Antibody mutations on the helical face of a DUF2508 protein

A tyrosine flanked by other aromatic side chains sat at the middle of this site, with charged residues around the rim. It belonged to a DUF2508 domain-containing protein from Anaerobranca, and the binder was an antibody Fv. Every structure and binding outcome here was a computational prediction, not an experimental measurement.

Target sequence: MKEILELSKQLQEAIKRRDQYELQANLVDKELFDAIYSKYLAEVEYINYIIKQAKALYDREDFHILRKKKNGRKIK

Starting Fv, numbered sequentially along each chain: VH: EVQLVESGGGLVQPGGSLRLSCAASGLILSDYAMRWVRQAPGKGLEWVSLIFTRGTKRYADSVKGRFIISRHNSKNILYLQMNSLRAEDTAVYFCAREQSHGGLDVWGQGTAVTVSA VL: DIQLTQSPSFLSASVGDRVTITCRASQGIGNMLAWYQQKPGRAPKLLIYAASRLHSGVPSRFSGSGSGTVFTLTISSLQPEDFATYYCQQGKSADLTFGQGTKLEIK

Co-folded model of the target and the binder:
Amino acid sequence: MKEILELSKQLQEAIKRRDQYELQANLVDKELFDAIYSKYLAEVEYINYIIKQAKALYDREDFHILRKKKNGRKIK
Amino acid sequence: EVQLVESGGGLVQPGGSLRLSCAASGLILSDYAMRWVRQAPGKGLEWVSLIFTRGTKRYADSVKGRFIISRHNSKNILYLQMNSLRAEDTAVYFCAREQSHGGLDVWGQGTAVTVSA
Amino acid sequence: DIQLTQSPSFLSASVGDRVTITCRASQGIGNMLAWYQQKPGRAPKLLIYAASRLHSGVPSRFSGSGSGTVFTLTISSLQPEDFATYYCQQGKSADLTFGQGTKLEIK
């Protein structure tokens, strides 16, 4: 649970940075725009990574519940 | 399952207008940079327009001032308003989702636009 | 604009062959290159992103390599469904550009 809250914080901070790069891109010439675009994409990649980590953690925490249903109450 | 479905293509005279729609399911359009890409008959792929996650827009030089990309967030529809159409705008138009690597990982089936007298 | 030039433009090959397609960028693009497969009347399909990473659901016979200005797409053992047109695309600039395409035909 602590790990999920930390990932959620990191996710919100990454989203904020992504949106700030988009805003900065509105204010600059072509050369600097493409440099900021690269930073925007890097935050998108980091957001995707955080989401994958959160999904892996959520699935792990559900493992015992699914195992209990499968062994006790579900017929295979 | 992520899907993009374009509509609104057709036959139009030079100088005319069309609005293309791209309906998304399985994704929230405002979470992604989205693109329009076109392909003239028998030709390669050409980027047309971009809308970023917060709504910043960018256009290829060939369409700048004539085309307007937009997004309706609650309907989850991407649009391309095409004005002052020319014969060279004849193409199949695709909407696509941009990913972190600049690649386009989800494409619609395309909608055909023919500009002819 | 960053220009991408593919070679060859046309390739004839047999089922089971190993084929290699090259994409050259007019300036350095790091690893910001994607490869697409397109069949007639269909949308392009992403194969490779970030020069060498295989997109989900793409067969392992496809691989990509390269960085900077020269990139390759390799199909290790050609299958009947692989006859298509292949495009490279750079994402270093927000003004995306595509290679002219490589049409892969049955010999």

That tyrosine, target Y37, initially hydrogen-bonded to heavy-chain R35 and E98. Heavy-chain F52 lay against target E22, F33, Y37 and Y40, and the following stretch of CDR-H2 backbone bonded to E22. The light chain formed salt bridges with target K30 and E45. Each design was built on and compared with the template, the best Fv up to that point.

Heavy-chain T56L/G102A strengthened the modelled interaction and became the template. In CDR-H2, leucine gave up threonine's side-chain hydrogen bonds to target E22 and N26, but kept the backbone bond and extended its packing to the nonpolar A25 and F33. In CDR-H3, A102 only grazed target Y37 and L41, as glycine had, while heavy-chain H101 gained contact with target E45. Neither mutation could be credited separately.

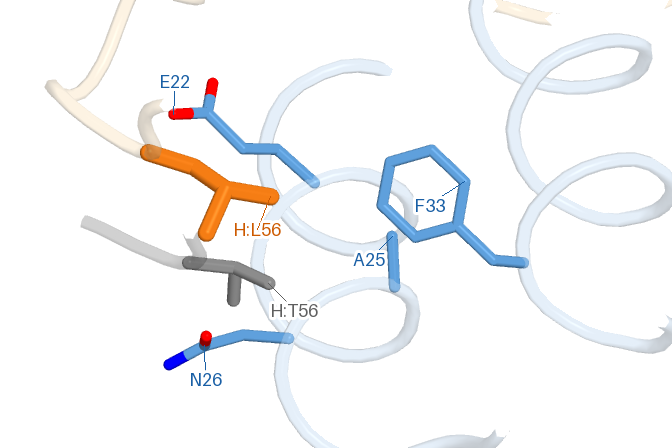
Heavy-chain T56L with target E22, A25, N26 and F33; in close-ups the old side chain is gray, the new one orange and the target blue. Each close-up shows one of several predicted models, with close polar atoms joined by dashes; only those that persist from model to model count as bonds in the text.

Heavy-chain S100A scored level with the template and was set aside. Serine rested on target E45, and alanine touched V44 as well, so this CDR-H3 hydroxyl seemed dispensable.

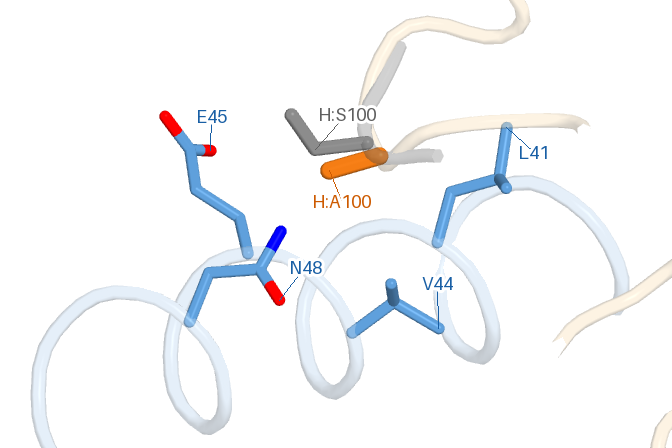
Heavy-chain S100A with target L41, V44, E45 and N48.

With heavy-chain Q99N the modelled interaction got stronger, and the mutation was kept. The template's glutamine merely brushed target L41, V44 and N48, and the shorter asparagine brushed only L41. Heavy-chain T53 gained a backbone hydrogen bond to target Y40, so the benefit may have been indirect; the local contacts did not explain it.

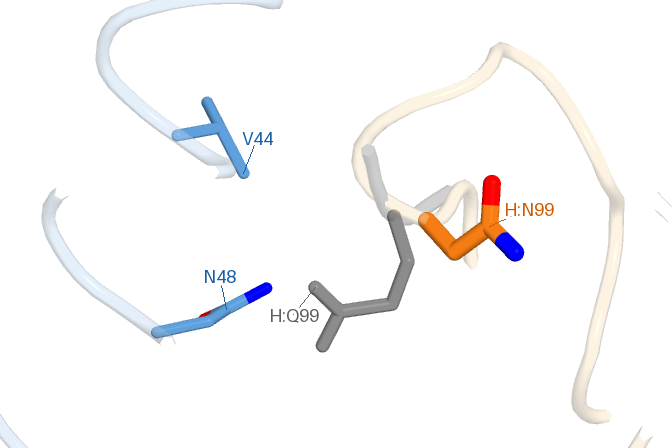
Heavy-chain Q99N with target V44 and N48.

Heavy-chain R58D left the prediction about the same and was dropped. Aspartate removed a positive charge near target K30, but hardly reached F33, where arginine had packed, and heavy-chain L56 also lost F33. Relieved repulsion and lost packing may have cancelled.

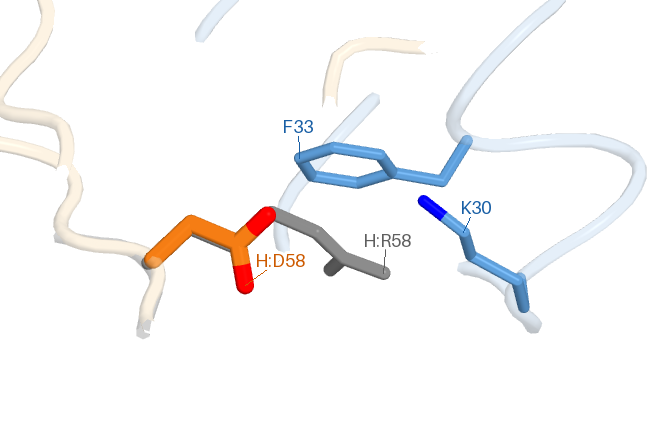
Heavy-chain R58D with target K30 and F33.

Heavy-chain G55N/A102Y scored below the template. N55 kept glycine's backbone bond to target E22, while the tyrosine packed on target S38 and L41. Despite some new packing elsewhere, heavy-chain R35 lost its bond to Y37, T53 its backbone bond to E22, and L56 its contact with F33. The large ring plausibly shifted the fit, although the pair left the cause uncertain.

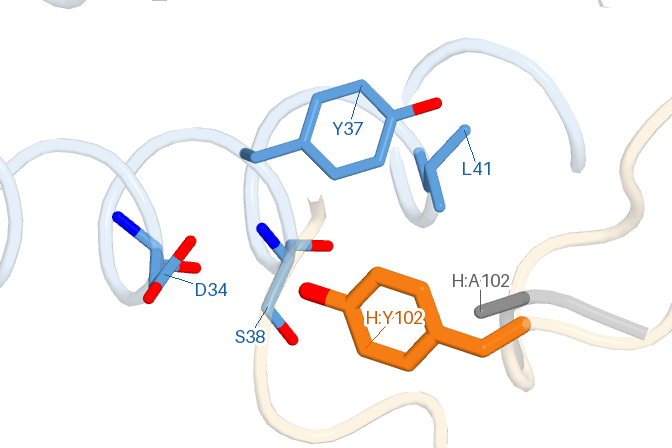
Heavy-chain A102Y with target D34, Y37, S38 and L41, the old binder laid onto the new pose.

Heavy-chain T53Q scored above the template and replaced it. Glutamine gave up threonine's side-chain bonds to target R18 and E22 and the backbone bond to Y40. It still packed on R18, held E22 through the backbone, and now both hydrogen-bonded to Y40 and lay against it. Heavy-chain A102 also settled onto target Y37. Closer packing on the aromatics probably outweighed the lost polar contacts.

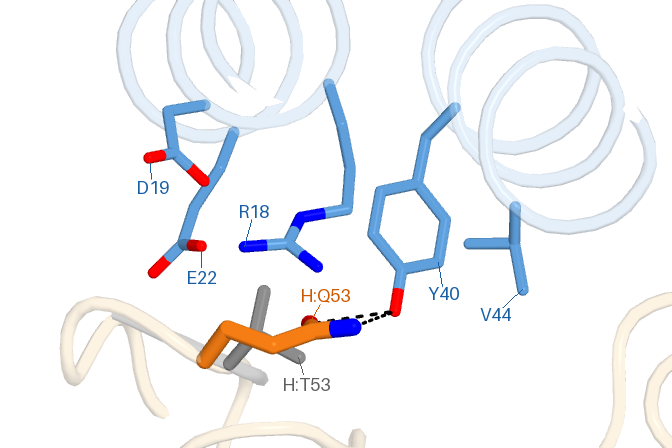
Heavy-chain T53Q with target R18, D19, E22, Y40 and V44.

Heavy-chain R54N made the modelled interaction far weaker. Arginine had lain across the acidic target residues D19 and E22. Asparagine added a side-chain bond to E22 but left D19, and heavy-chain Q53, G55 and L56 all lost their backbone bonds to E22. A short, neutral amide apparently failed to keep the loop seated around that glutamate.

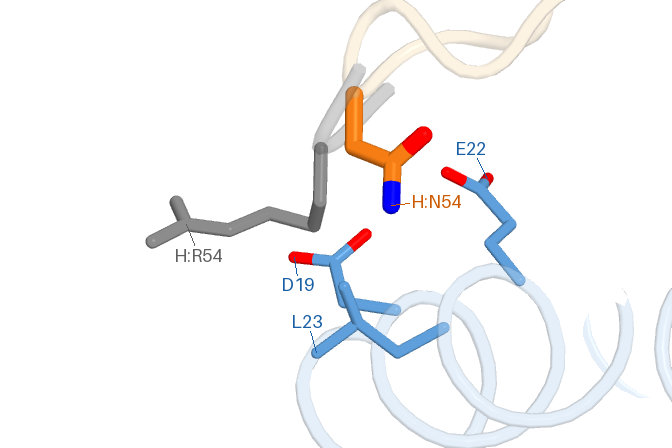
Heavy-chain R54N with target D19, E22 and L23.

Heavy-chain R58K with light-chain S93E scored about even and was not retained. K58 still packed on target F33, without arginine's close approach to K30. In CDR-L3, glutamate exchanged serine's hydrogen bonds to target K30 and D34 for a salt bridge to K30. However, it sat near the like-charged D34, and light-chain D95 lost its own bridge, so the pairing with K30 had simply changed hands.

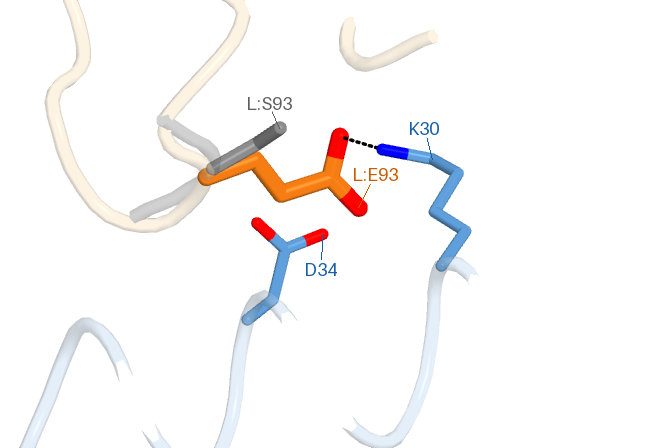
Light-chain S93E with target K30 and D34.

Heavy-chain I28F made no appreciable difference to the prediction and was passed over. This CDR-H1 isoleucine had no lasting contact. Phenylalanine reached target R73, but that residue, near the C-terminus and outside the main site, seemed to offer little.

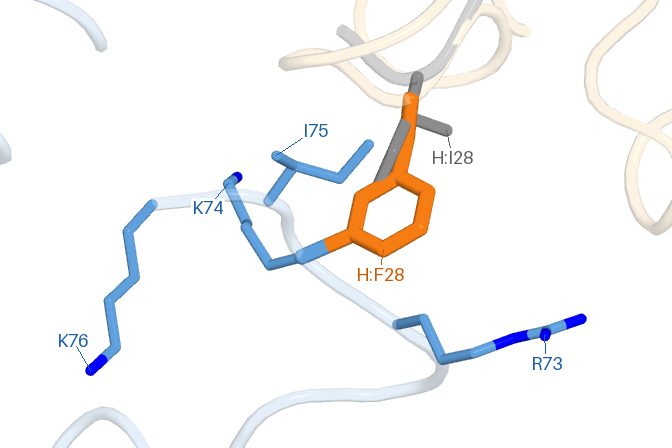
Heavy-chain I28F with target R73, K74, I75 and K76.

The modelled interaction weakened with heavy-chain E98G. Glutamate had packed on target Y37 and hydrogen-bonded to it, and glycine did neither. Heavy-chain A102 also came off Y37, H101 off E45 and L56 off F33, suggesting that E98 helped position its surroundings.

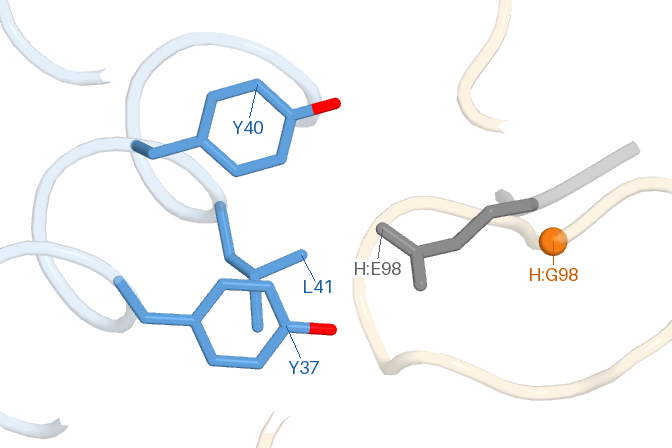
Heavy-chain E98G with target Y37, Y40 and L41.

Heavy-chain R58K alone roughly matched the template, which stayed in place. Lysine preserved the packing on target F33 and avoided the close approach to K30, implying that this repulsion had cost little.

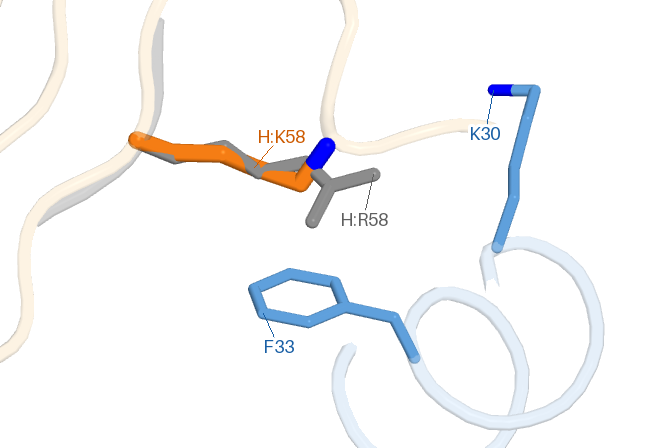
Heavy-chain R58K with target K30 and F33.

Light-chain D95W also scored level and was left out. Tryptophan traded the salt bridge to target K30 for packing on K30 and F33. Light-chain D1 took over the bridge, light-chain S93 lost its bond to K30, and heavy-chain R58 no longer crowded that lysine. K30 seemed able to change partners easily.

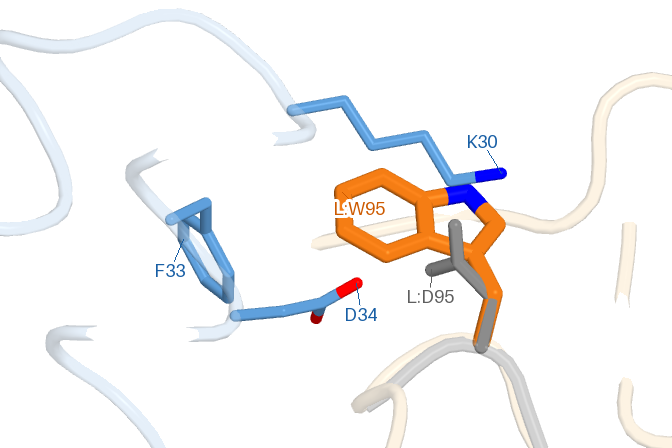
Light-chain D95W with target K30, F33 and D34.

For heavy-chain R54K the modelled interaction held steady, and the template stood. Lysine, long and positive like arginine, reproduced the packing on target D19 and E22 and the backbone bond to E22.

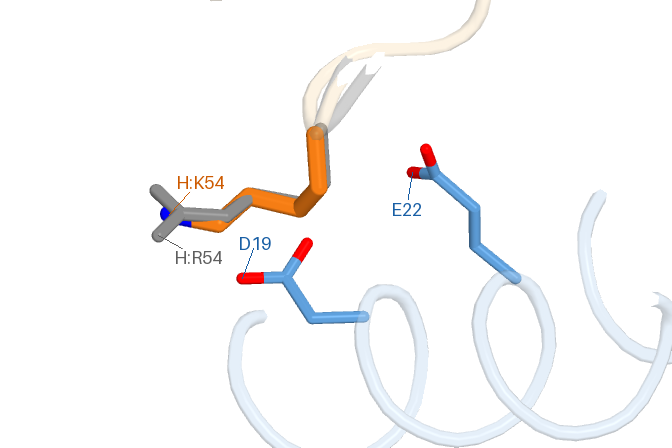
Heavy-chain R54K with target D19 and E22.

Heavy-chain R54H scored alongside the template without displacing it. Histidine kept arginine's contacts and added a hydrogen bond to target D19, while heavy-chain D31 gained a salt bridge to target K74. Since histidine is often uncharged, covering both D19 and E22 with the loop intact probably mattered more than a full positive charge.

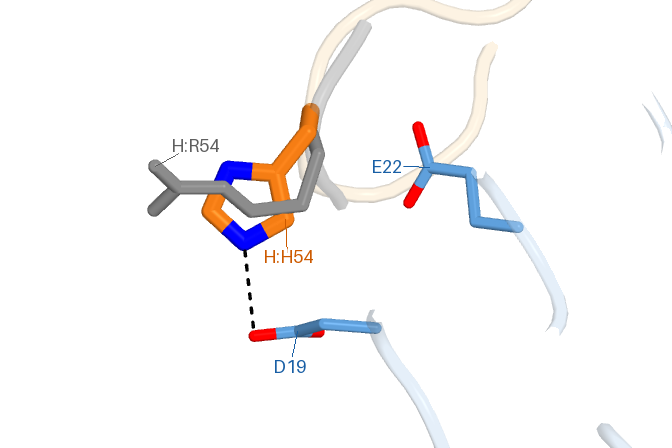
Heavy-chain R54H with target D19 and E22.

Heavy-chain A102L fell below the template. Leucine packed on target L41 instead of Y37. Heavy-chain H101 gained a hydrogen bond to E45, but E98 lost its packing on Y37, L56 left F33, and light-chain S93 lost its bond to K30. As with tyrosine here, extra bulk seemed to buy contact with L41 at the expense of the aromatic centre.

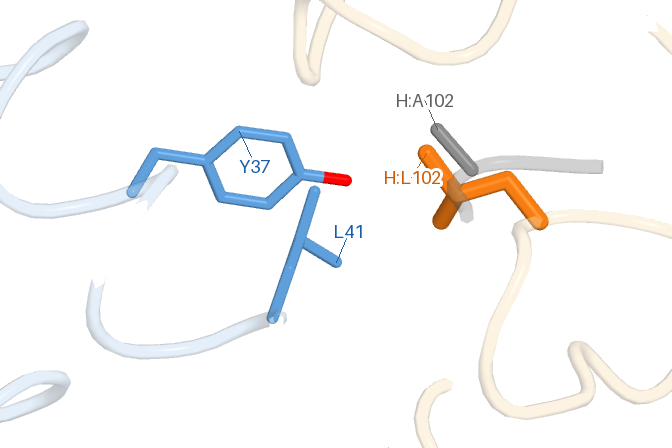
Heavy-chain A102L with target Y37 and L41.

Heavy-chain G55S was neutral in the model and was not adopted. Serine made the same backbone bond to target E22, so this position apparently had room for a small side chain.

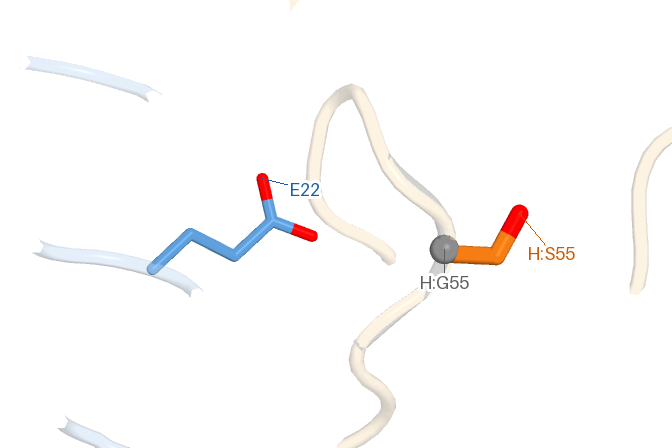
Heavy-chain G55S with target E22.

Heavy-chain I28T/R58K came out about equal to the template, and neither mutation was kept. Threonine, like isoleucine, found no stable partner, and K58 again rested on target F33 in place of arginine.

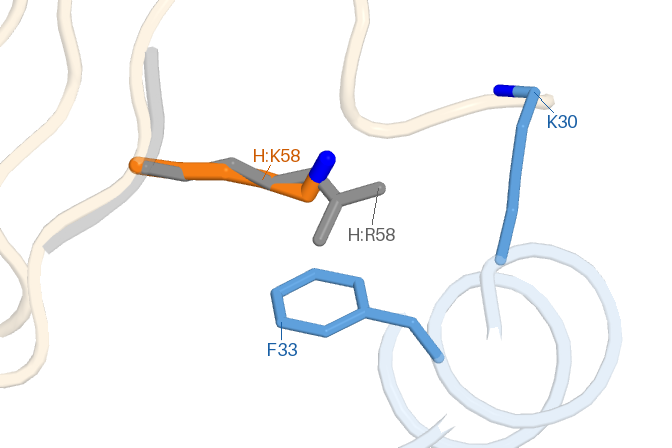
Heavy-chain R58K with target K30 and F33.

Heavy-chain I28G/E98L scored far below the template. Position 28 remained out of contact, while leucine, unable to replace glutamate's hydrogen bond, only skimmed target Y37 and L41. Heavy-chain A102 lost Y37, and light-chain A94 lost its backbone bond to target D34. Given the E98G result, losing glutamate was the likelier cause, though glycine at 28 may have contributed.

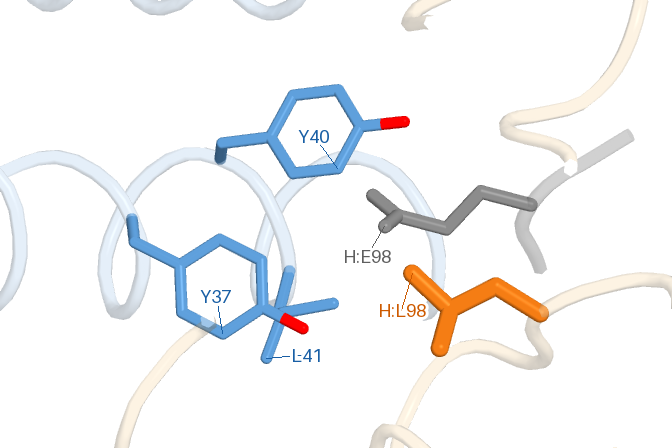
Heavy-chain E98L with target Y37, Y40 and L41.

The best design overall carried heavy-chain T53Q/T56L/Q99N/G102A with the light chain unchanged. It scored far above the starting Fv, and its interface was predicted with confidence.

Final Fv: VH: EVQLVESGGGLVQPGGSLRLSCAASGLILSDYAMRWVRQAPGKGLEWVSLIFQRGLKRYADSVKGRFIISRHNSKNILYLQMNSLRAEDTAVYFCARENSHAGLDVWGQGTAVTVSA VL: DIQLTQSPSFLSASVGDRVTITCRASQGIGNMLAWYQQKPGRAPKLLIYAASRLHSGVPSRFSGSGSGTVFTLTISSLQPEDFATYYCQQGKSADLTFGQGTKLEIK

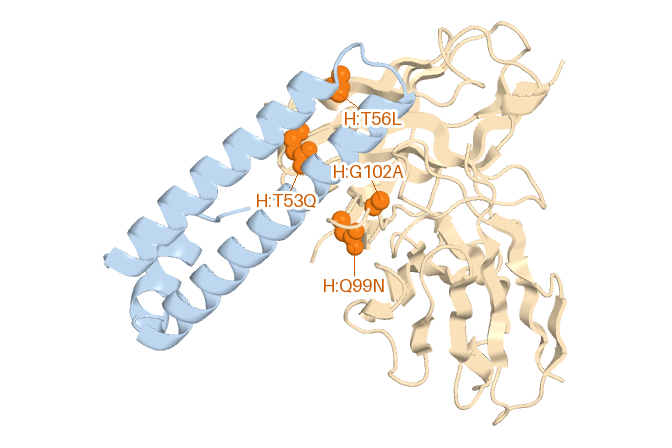
The final complex, with the target pale blue, the binder pale orange and side chains that differ from the start as orange spheres.

The predictions favored a binder that held target Y37 and E22 together. Around Y37, that meant hydrogen bonds from heavy-chain R35 and E98, the ring of F52, and a small residue at 102. Around E22, it meant an intact run of CDR-H2 backbone bonds, with arginine, lysine or histidine at 54 also covering D19. Glutamine at heavy-chain 53 suited target Y40, asparagine was preferred at 99, and leucine at 56, introduced together with alanine at 102, covered target A25 and F33.

The models argued against removing heavy-chain E98, placing asparagine at 54, or putting a bulky side chain at 102. Rearranging charges around target K30 or reaching toward the target's C-terminus brought no predicted gain.